An aspartate in a loop just beyond a helix marked the site studied on Prp, a ribosomal processing cysteine protease from Bacillales. The helix beside it presented a mixture of polar and hydrophobic side chains to the binder, a nanobody. All structures and binding effects described here were computed, not measured.

Target sequence: MIQVTIYRNDNRITAFKLSGHADSGPYGYDLVCAGVSAVSIGTVNAVMTLCDADLQIEQGEDGGYLYVQIPTNAVDNIEQVQLLFEGMLVSLQSIESEYGEFIKIRTL

Starting nanobody: EVQLVESGGGVVQPGGSLRLSCAASGFTVSRAAMYWYRQAAGIERELIASINALGITKYVDSVKGRFTISRDNSENTMYLQMNSLRAEDTGLYYCAAKALGPGSILAELYWGQGTLVTVSS

Residues are numbered sequentially along each chain, without an antibody numbering scheme. In the starting model, the nanobody's first two binding loops, CDR1 and CDR2, met target Thr49, Leu50 and the aspartate, Asp52. The third, CDR3, lay along the target helix from Ile41 to Met48 and reached target Ala53 and Asp54.

## Trial 1: A53G

Binder Ala53 in CDR2 rested against target Thr49, and their backbones shared a hydrogen bond. A53G was best regarded as neutral for predicted binding. Glycine gave up the packing but formed backbone bonds with both Thr49 and Leu50 of the target, which may have compensated. The mutation was not kept.

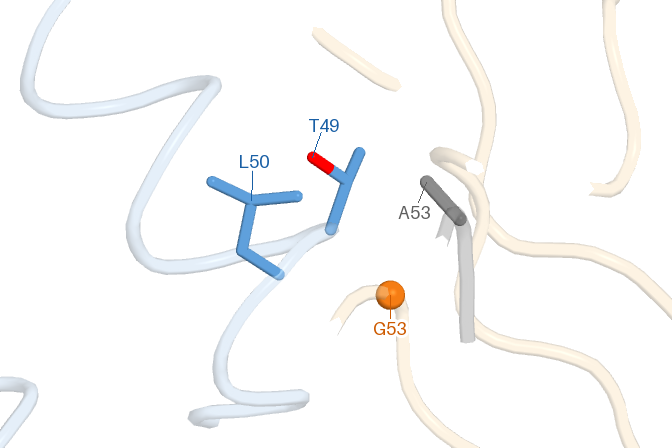
A53G beside target Thr49 and Leu50, with the old side chain in gray, the new residue in orange and target residues in blue. Each close-up shows one of several predicted models, with close polar atoms joined by dashes; a bond that most other predictions lack is treated as absent in the text.

## Trial 2: L100F

Binder Leu100 in CDR3 only grazed target Asn45. The L100F variant was predicted to bind more weakly than the running best and was dropped. Phenylalanine packed against Asn45, but binder Asn52 and Ala107 lost their packing on target Leu50 and Met48, respectively. The ring may have displaced the surrounding interface.

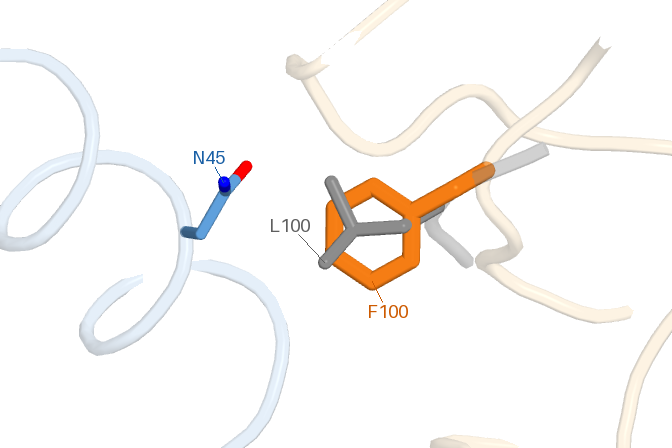
L100F beside target Asn45.

## Trial 3: A53S

A53S added a hydroxyl to the binder alanine that lay against target Thr49. The change was computed to be neutral for binding and was not retained. Serine preserved the original contacts and added a hydrogen bond to the Thr49 backbone, perhaps worth no more than the bond to water it replaced.

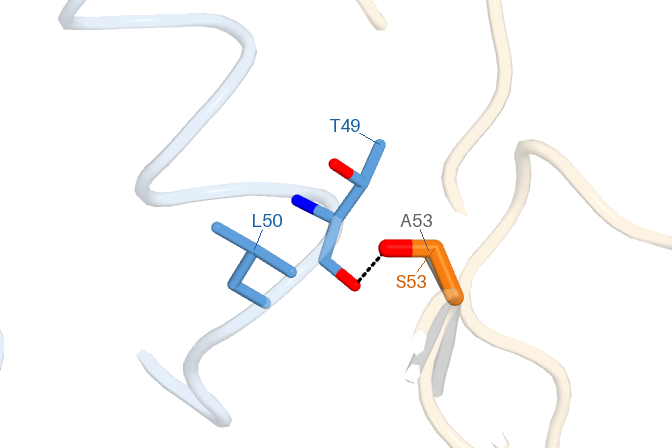
A53S with target Thr49 and Leu50.

## Trial 4: S50R

Binder Ser50 in CDR2 had only marginal contact with target Asp52. With S50R in the binder, the complex was expected to be about as stable as before. Arginine packed against Asp52 and formed salt bridges with it and target Asp76. The cost of desolvating and ordering a long, charged side chain may have cancelled the gain, and serine stayed.

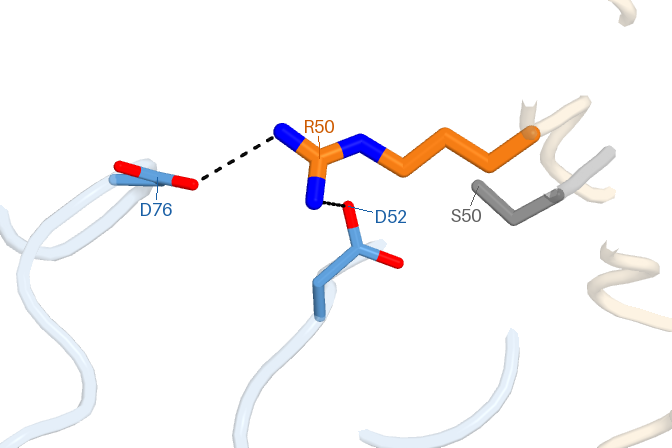
S50R with target Asp52 and Asp76.

## Trial 5: L100Y

L100Y put tyrosine in place of the binder leucine that brushed target Asn45. It amounted to a downgrade in predicted binding and was discarded. The ring settled against Asn45, while binder Ala53 and Ala107 stopped packing against target Thr49 and Met48. Both aromatic replacements thus cost the same Met48 contact, suggesting that a ring here disturbed the seating of CDR3.

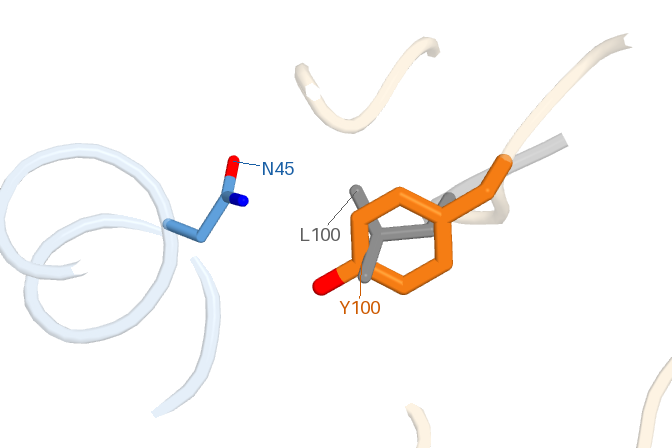
L100Y beside target Asn45.

## Trial 6: S50Y

S50Y enlarged the binder serine at the fringe of target Asp52. The variant was expected to bind on par with the running best and was not adopted. Tyrosine lay against Asp52 without altering other contacts. Like arginine, it seemed to find room but no net advantage.

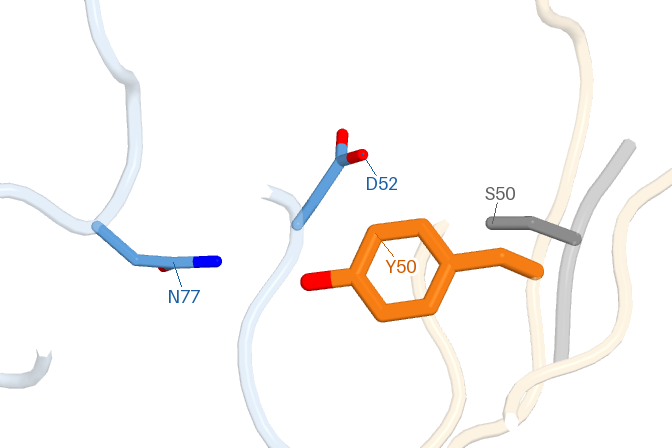
S50Y with target Asp52 and Asn77.

## Trial 7: A33T

Binder Ala33 in CDR1 sat against target Thr49. The A33T change hurt predicted binding, so alanine remained. Threonine made two hydrogen bonds to the Thr49 backbone, and its packing shifted to target Asp52. These contacts did not readily explain the loss, although a branched side chain may have fitted poorly so near the helix.

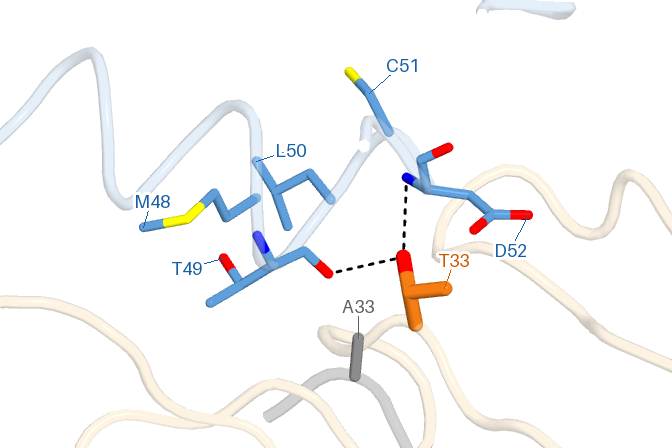
A33T with target residues Met48 through Asp52.

## Trial 8: N52R

Binder Asn52 in CDR2 packed against target Leu50 and hydrogen-bonded to its backbone. Once the binder acquired N52R, the modelled complex was less stable, and the mutation was rejected. Arginine engaged target Cys51 and Asp52 instead, while binder Ala53 and Leu54 lost their hold on target Thr49 and Leu50. The longer side chain probably lifted CDR2 off the helix end.

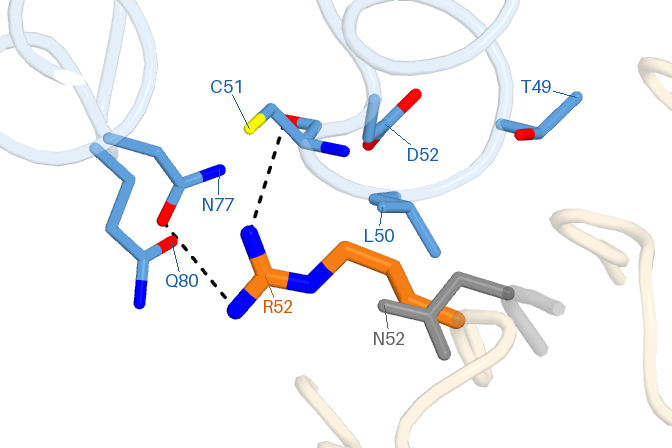
N52R with target Thr49 through Asp52, Asn77 and Gln80.

## Trial 9: L54Q/K58H/K98Y

Binder Leu54 lay against target Leu50, and binder Lys58 skimmed target Asp52, Asp76 and Asn77. Binder Lys98 held the target through packing with Met48, a hydrogen bond to the Ala53 backbone and a salt bridge with Asp54. L54Q/K58H/K98Y represented a large downgrade in predicted binding and was abandoned. The variant could not be placed reliably on the target. Removing the Lys98 charge was a plausible cause, but the three effects could not be separated.

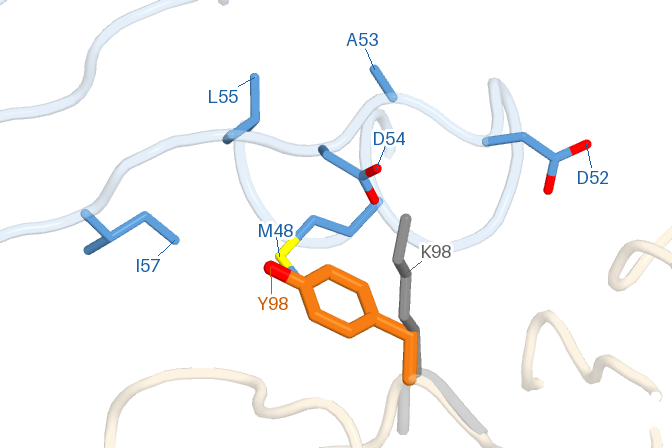
K98Y, overlaid on the earlier design's pose, near target Met48, Asp52, Ala53 and Asp54.

## Trial 10: Y35V/I105E/A107V

Binder Tyr35 hydrogen-bonded to target Asp52. In CDR3, Ile105 and Ala107 both bonded to target Asn45 through their backbones and rested on target Ile41 and Met48, respectively. The Y35V/I105E/A107V variant was predicted to bind more strongly than the running best and replaced it.

Val35 lost the Asp52 bond, and binder Lys98 no longer packed against Met48. Glu105 kept its predecessor's contacts and added a hydrogen bond to target Gln59, while Val107 retained its backbone bond and spread across target Asn45, Met48 and Thr49. Fuller coverage of the helix may have outweighed the losses, though no single mutation could be credited.

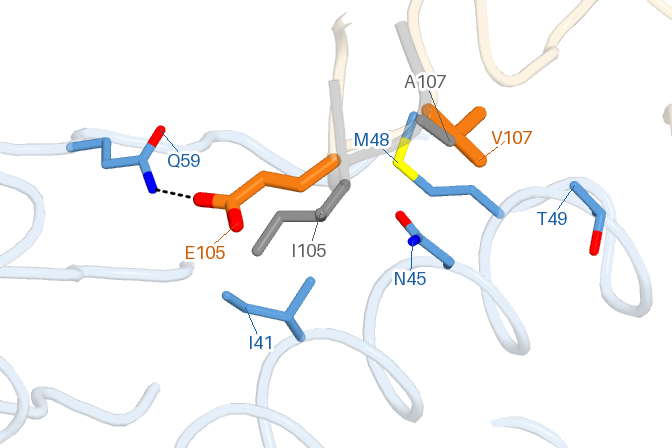
A107V and I105E with target Ile41, Asn45, Met48, Thr49 and Gln59.

## Trial 11: N52S/I56T

Binder Asn52 still packed against and bonded to target Leu50, whereas binder Ile56 had no consistent target contact. The N52S/I56T change helped predicted binding and was carried forward.

Ser52 kept the bond to the Leu50 backbone, and Thr56 still had no steady partner. Binder Ala53 gained packing with Leu50, and binder Ala33 and Ser50 engaged target Asp52. A smaller residue at binder position 52 may have let the loops settle closer, consistent with the arginine result, but a contribution from Thr56 could not be excluded.

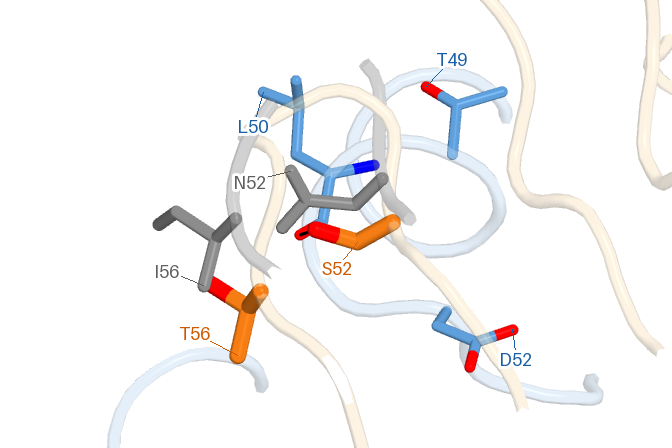
N52S and I56T with target Thr49, Leu50 and Asp52.

## Trial 12: A32S/L54H/L100I

Binder Ala32 and Leu100 lightly touched target Thr49 and Asn45, respectively, and binder Leu54 covered target Leu50. With A32S/L54H/L100I, the complex was predicted to be far less stable, and the set was dropped. No dependable binding geometry emerged. As in trial 9, a more polar residue had replaced Leu54, hinting that the hydrophobic leucine pair mattered, but neither trial isolated it.

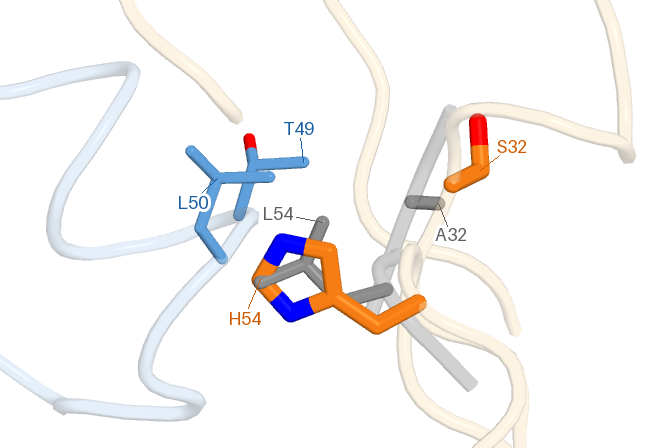
L54H and A32S with target Thr49 and Leu50.

## Trial 13: R31L/E105R/V107T

Binder Arg31 grazed target Thr49, and binder Glu105 by now retained only its backbone bond to target Asn45. Binder Val107 covered target Asn45, Met48 and Thr49. R31L/E105R/V107T counted as a downgrade in computed binding and was not kept.

Leu31 remained peripheral, and Arg105 packed against target Ile41. Thr107 gained a hydrogen bond to Asn45 but lost the Thr49 packing. Exchanging a methyl for a hydroxyl there may have been costly, as may the charge reversal at binder position 105.

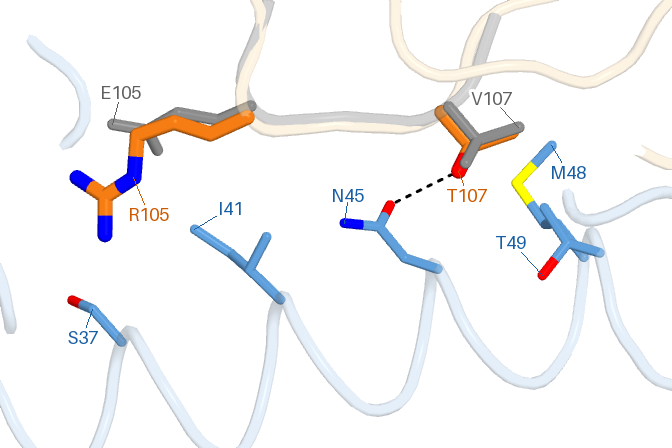
V107T and E105R with target Ser37, Ile41, Asn45, Met48 and Thr49.

## Trial 14: R31T

R31T shortened the CDR1 arginine that just reached target Thr49. The variant was expected to bind about as well as the running best, which stood. Threonine was equally peripheral, probably explaining the tolerance. A salt bridge appeared between binder Lys58 and target Asp76 without evident benefit.

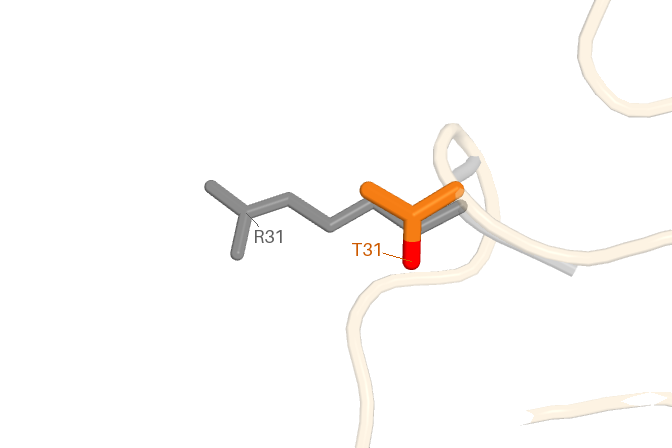
R31T, with no target residue near enough to be drawn.

## Trial 15: V107Y

Binder Val107 lay across target Asn45, Met48 and Thr49. The V107Y change severely hurt predicted binding, and valine was retained. Tyrosine kept the backbone bond to Asn45 but lost Met48. Although binder Glu105 regained packing with target Ile41, binder Ala33 lost target Asp52, and binder Ser52 and Ala53 lost their contacts with target Leu50. The ring was probably too large for this spot and tilted the other loops away.

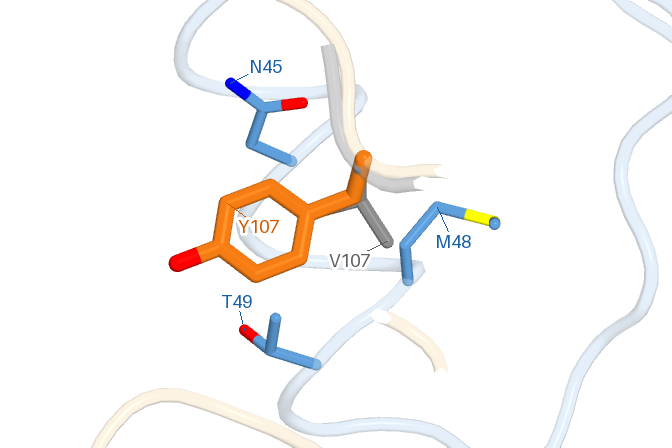
V107Y with target Asn45, Met48 and Thr49.

## Trial 16: K58R

Binder Lys58 in CDR2 now rested against target Asp76. Given K58R, the modelled complex was about as stable as before, so lysine stayed. Arginine formed salt bridges with target Asp52 and Asp76 and bonded to the Asp52 backbone. As with S50R, extra ion pairs brought no clear gain, possibly because water already solvated these charges well.

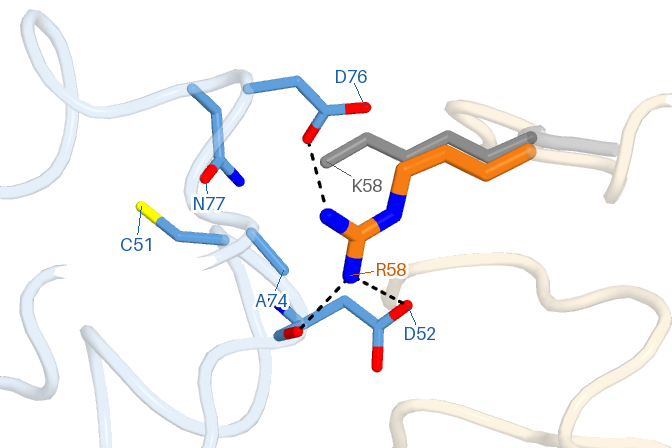
K58R with target Cys51, Asp52, Ala74, Asp76 and Asn77.

## Trial 17: V35H

Binder Val35 in CDR1 scarcely reached target Asp52. V35H emerged as an upgrade in predicted binding and joined the running best. Histidine packed against Asp52 and hydrogen-bonded to it, and binder Lys58 formed a salt bridge with target Asp76. Binder Ser50 gave up its own Asp52 bond, and binder Leu106 lost target Val44. The imidazole probably suited the carboxylate by offering both reach and a hydrogen-bond donor, which valine lacked.

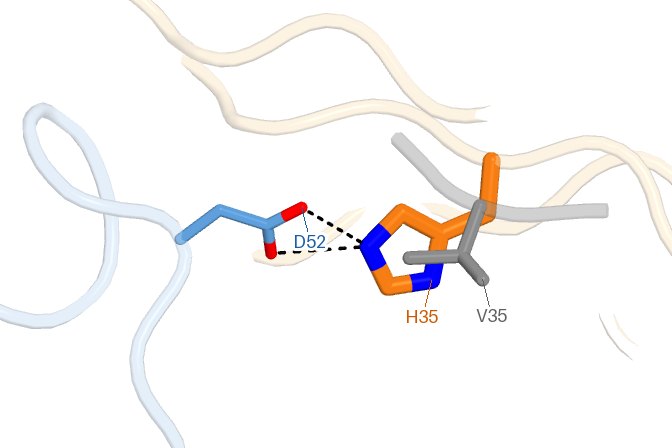
V35H beside target Asp52.

## Trial 18: A33H/K98W

Binder Ala33 nestled against target Thr49 and Asp52. Binder Lys98 bonded to the backbones of target Asp52 and Ala53 and formed salt bridges with target Asp52 and Asp54. The A33H/K98W variant was predicted to bind far more weakly than the running best and was discarded. Its position on the target was too uncertain to assign contacts. Crowding by histidine and loss of the lysine's polar network were both plausible causes.

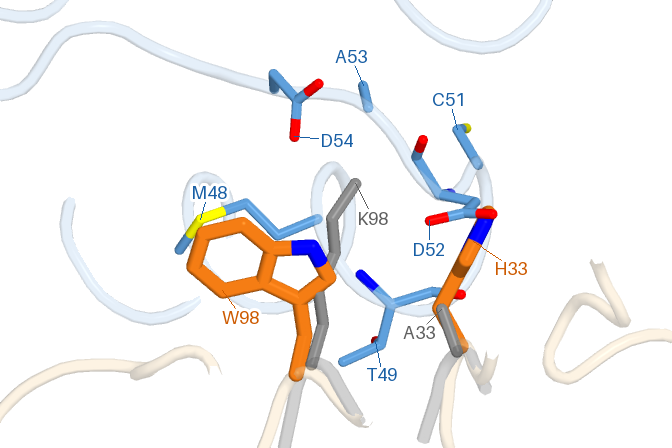
K98W and A33H, overlaid on the earlier design's pose, with target Met48, Thr49 and Cys51 through Asp54.

## Final design

The best design overall came from trial 17 and carried Y35H/N52S/I56T/I105E/A107V relative to the start. Its predicted binding was far better than that of the starting nanobody, and its interface was modelled with confidence.

Final nanobody: EVQLVESGGGVVQPGGSLRLSCAASGFTVSRAAMHWYRQAAGIERELIASISALGTTKYVDSVKGRFTISRDNSENTMYLQMNSLRAEDTGLYYCAAKALGPGSELVELYWGQGTLVTVSS

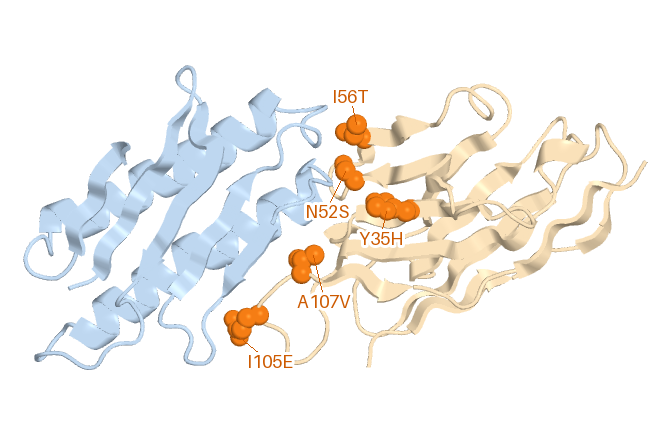
The whole final complex, with the target in pale blue, the binder in pale orange and side chains that differ from the start as orange spheres.

## What the predictions favored

The predictions favored a binder that lay close along the target helix and supplied polar partners to the acidic loop after it. On the helix, binder residues 105 and 107 made backbone bonds to target Asn45, and a compact hydrophobic valine at 107 covered target Met48 and Thr49. Binder Leu106 met target Ile41 and Ile57. At the helix end, the favored design had small residues at binder positions 33, 52 and 53, with Leu54 against target Leu50.

At the loop, histidine at binder position 35, bonded to target Asp52, was the only improvement isolated by a single mutation. Binder Lys98 paired with target Asp52 and Asp54. Both it and Leu54 appeared worth preserving, although each was altered only alongside other residues.

The predictions disfavored aromatic rings at binder positions 100 and 107, threonine at 33 and arginine at 52. The single replacements tried at 31, 50, 53 and 58 made little difference, even when they added salt bridges. Above all, the models argued against gaining a local contact with a bulky side chain at the expense of the existing fit along the helix.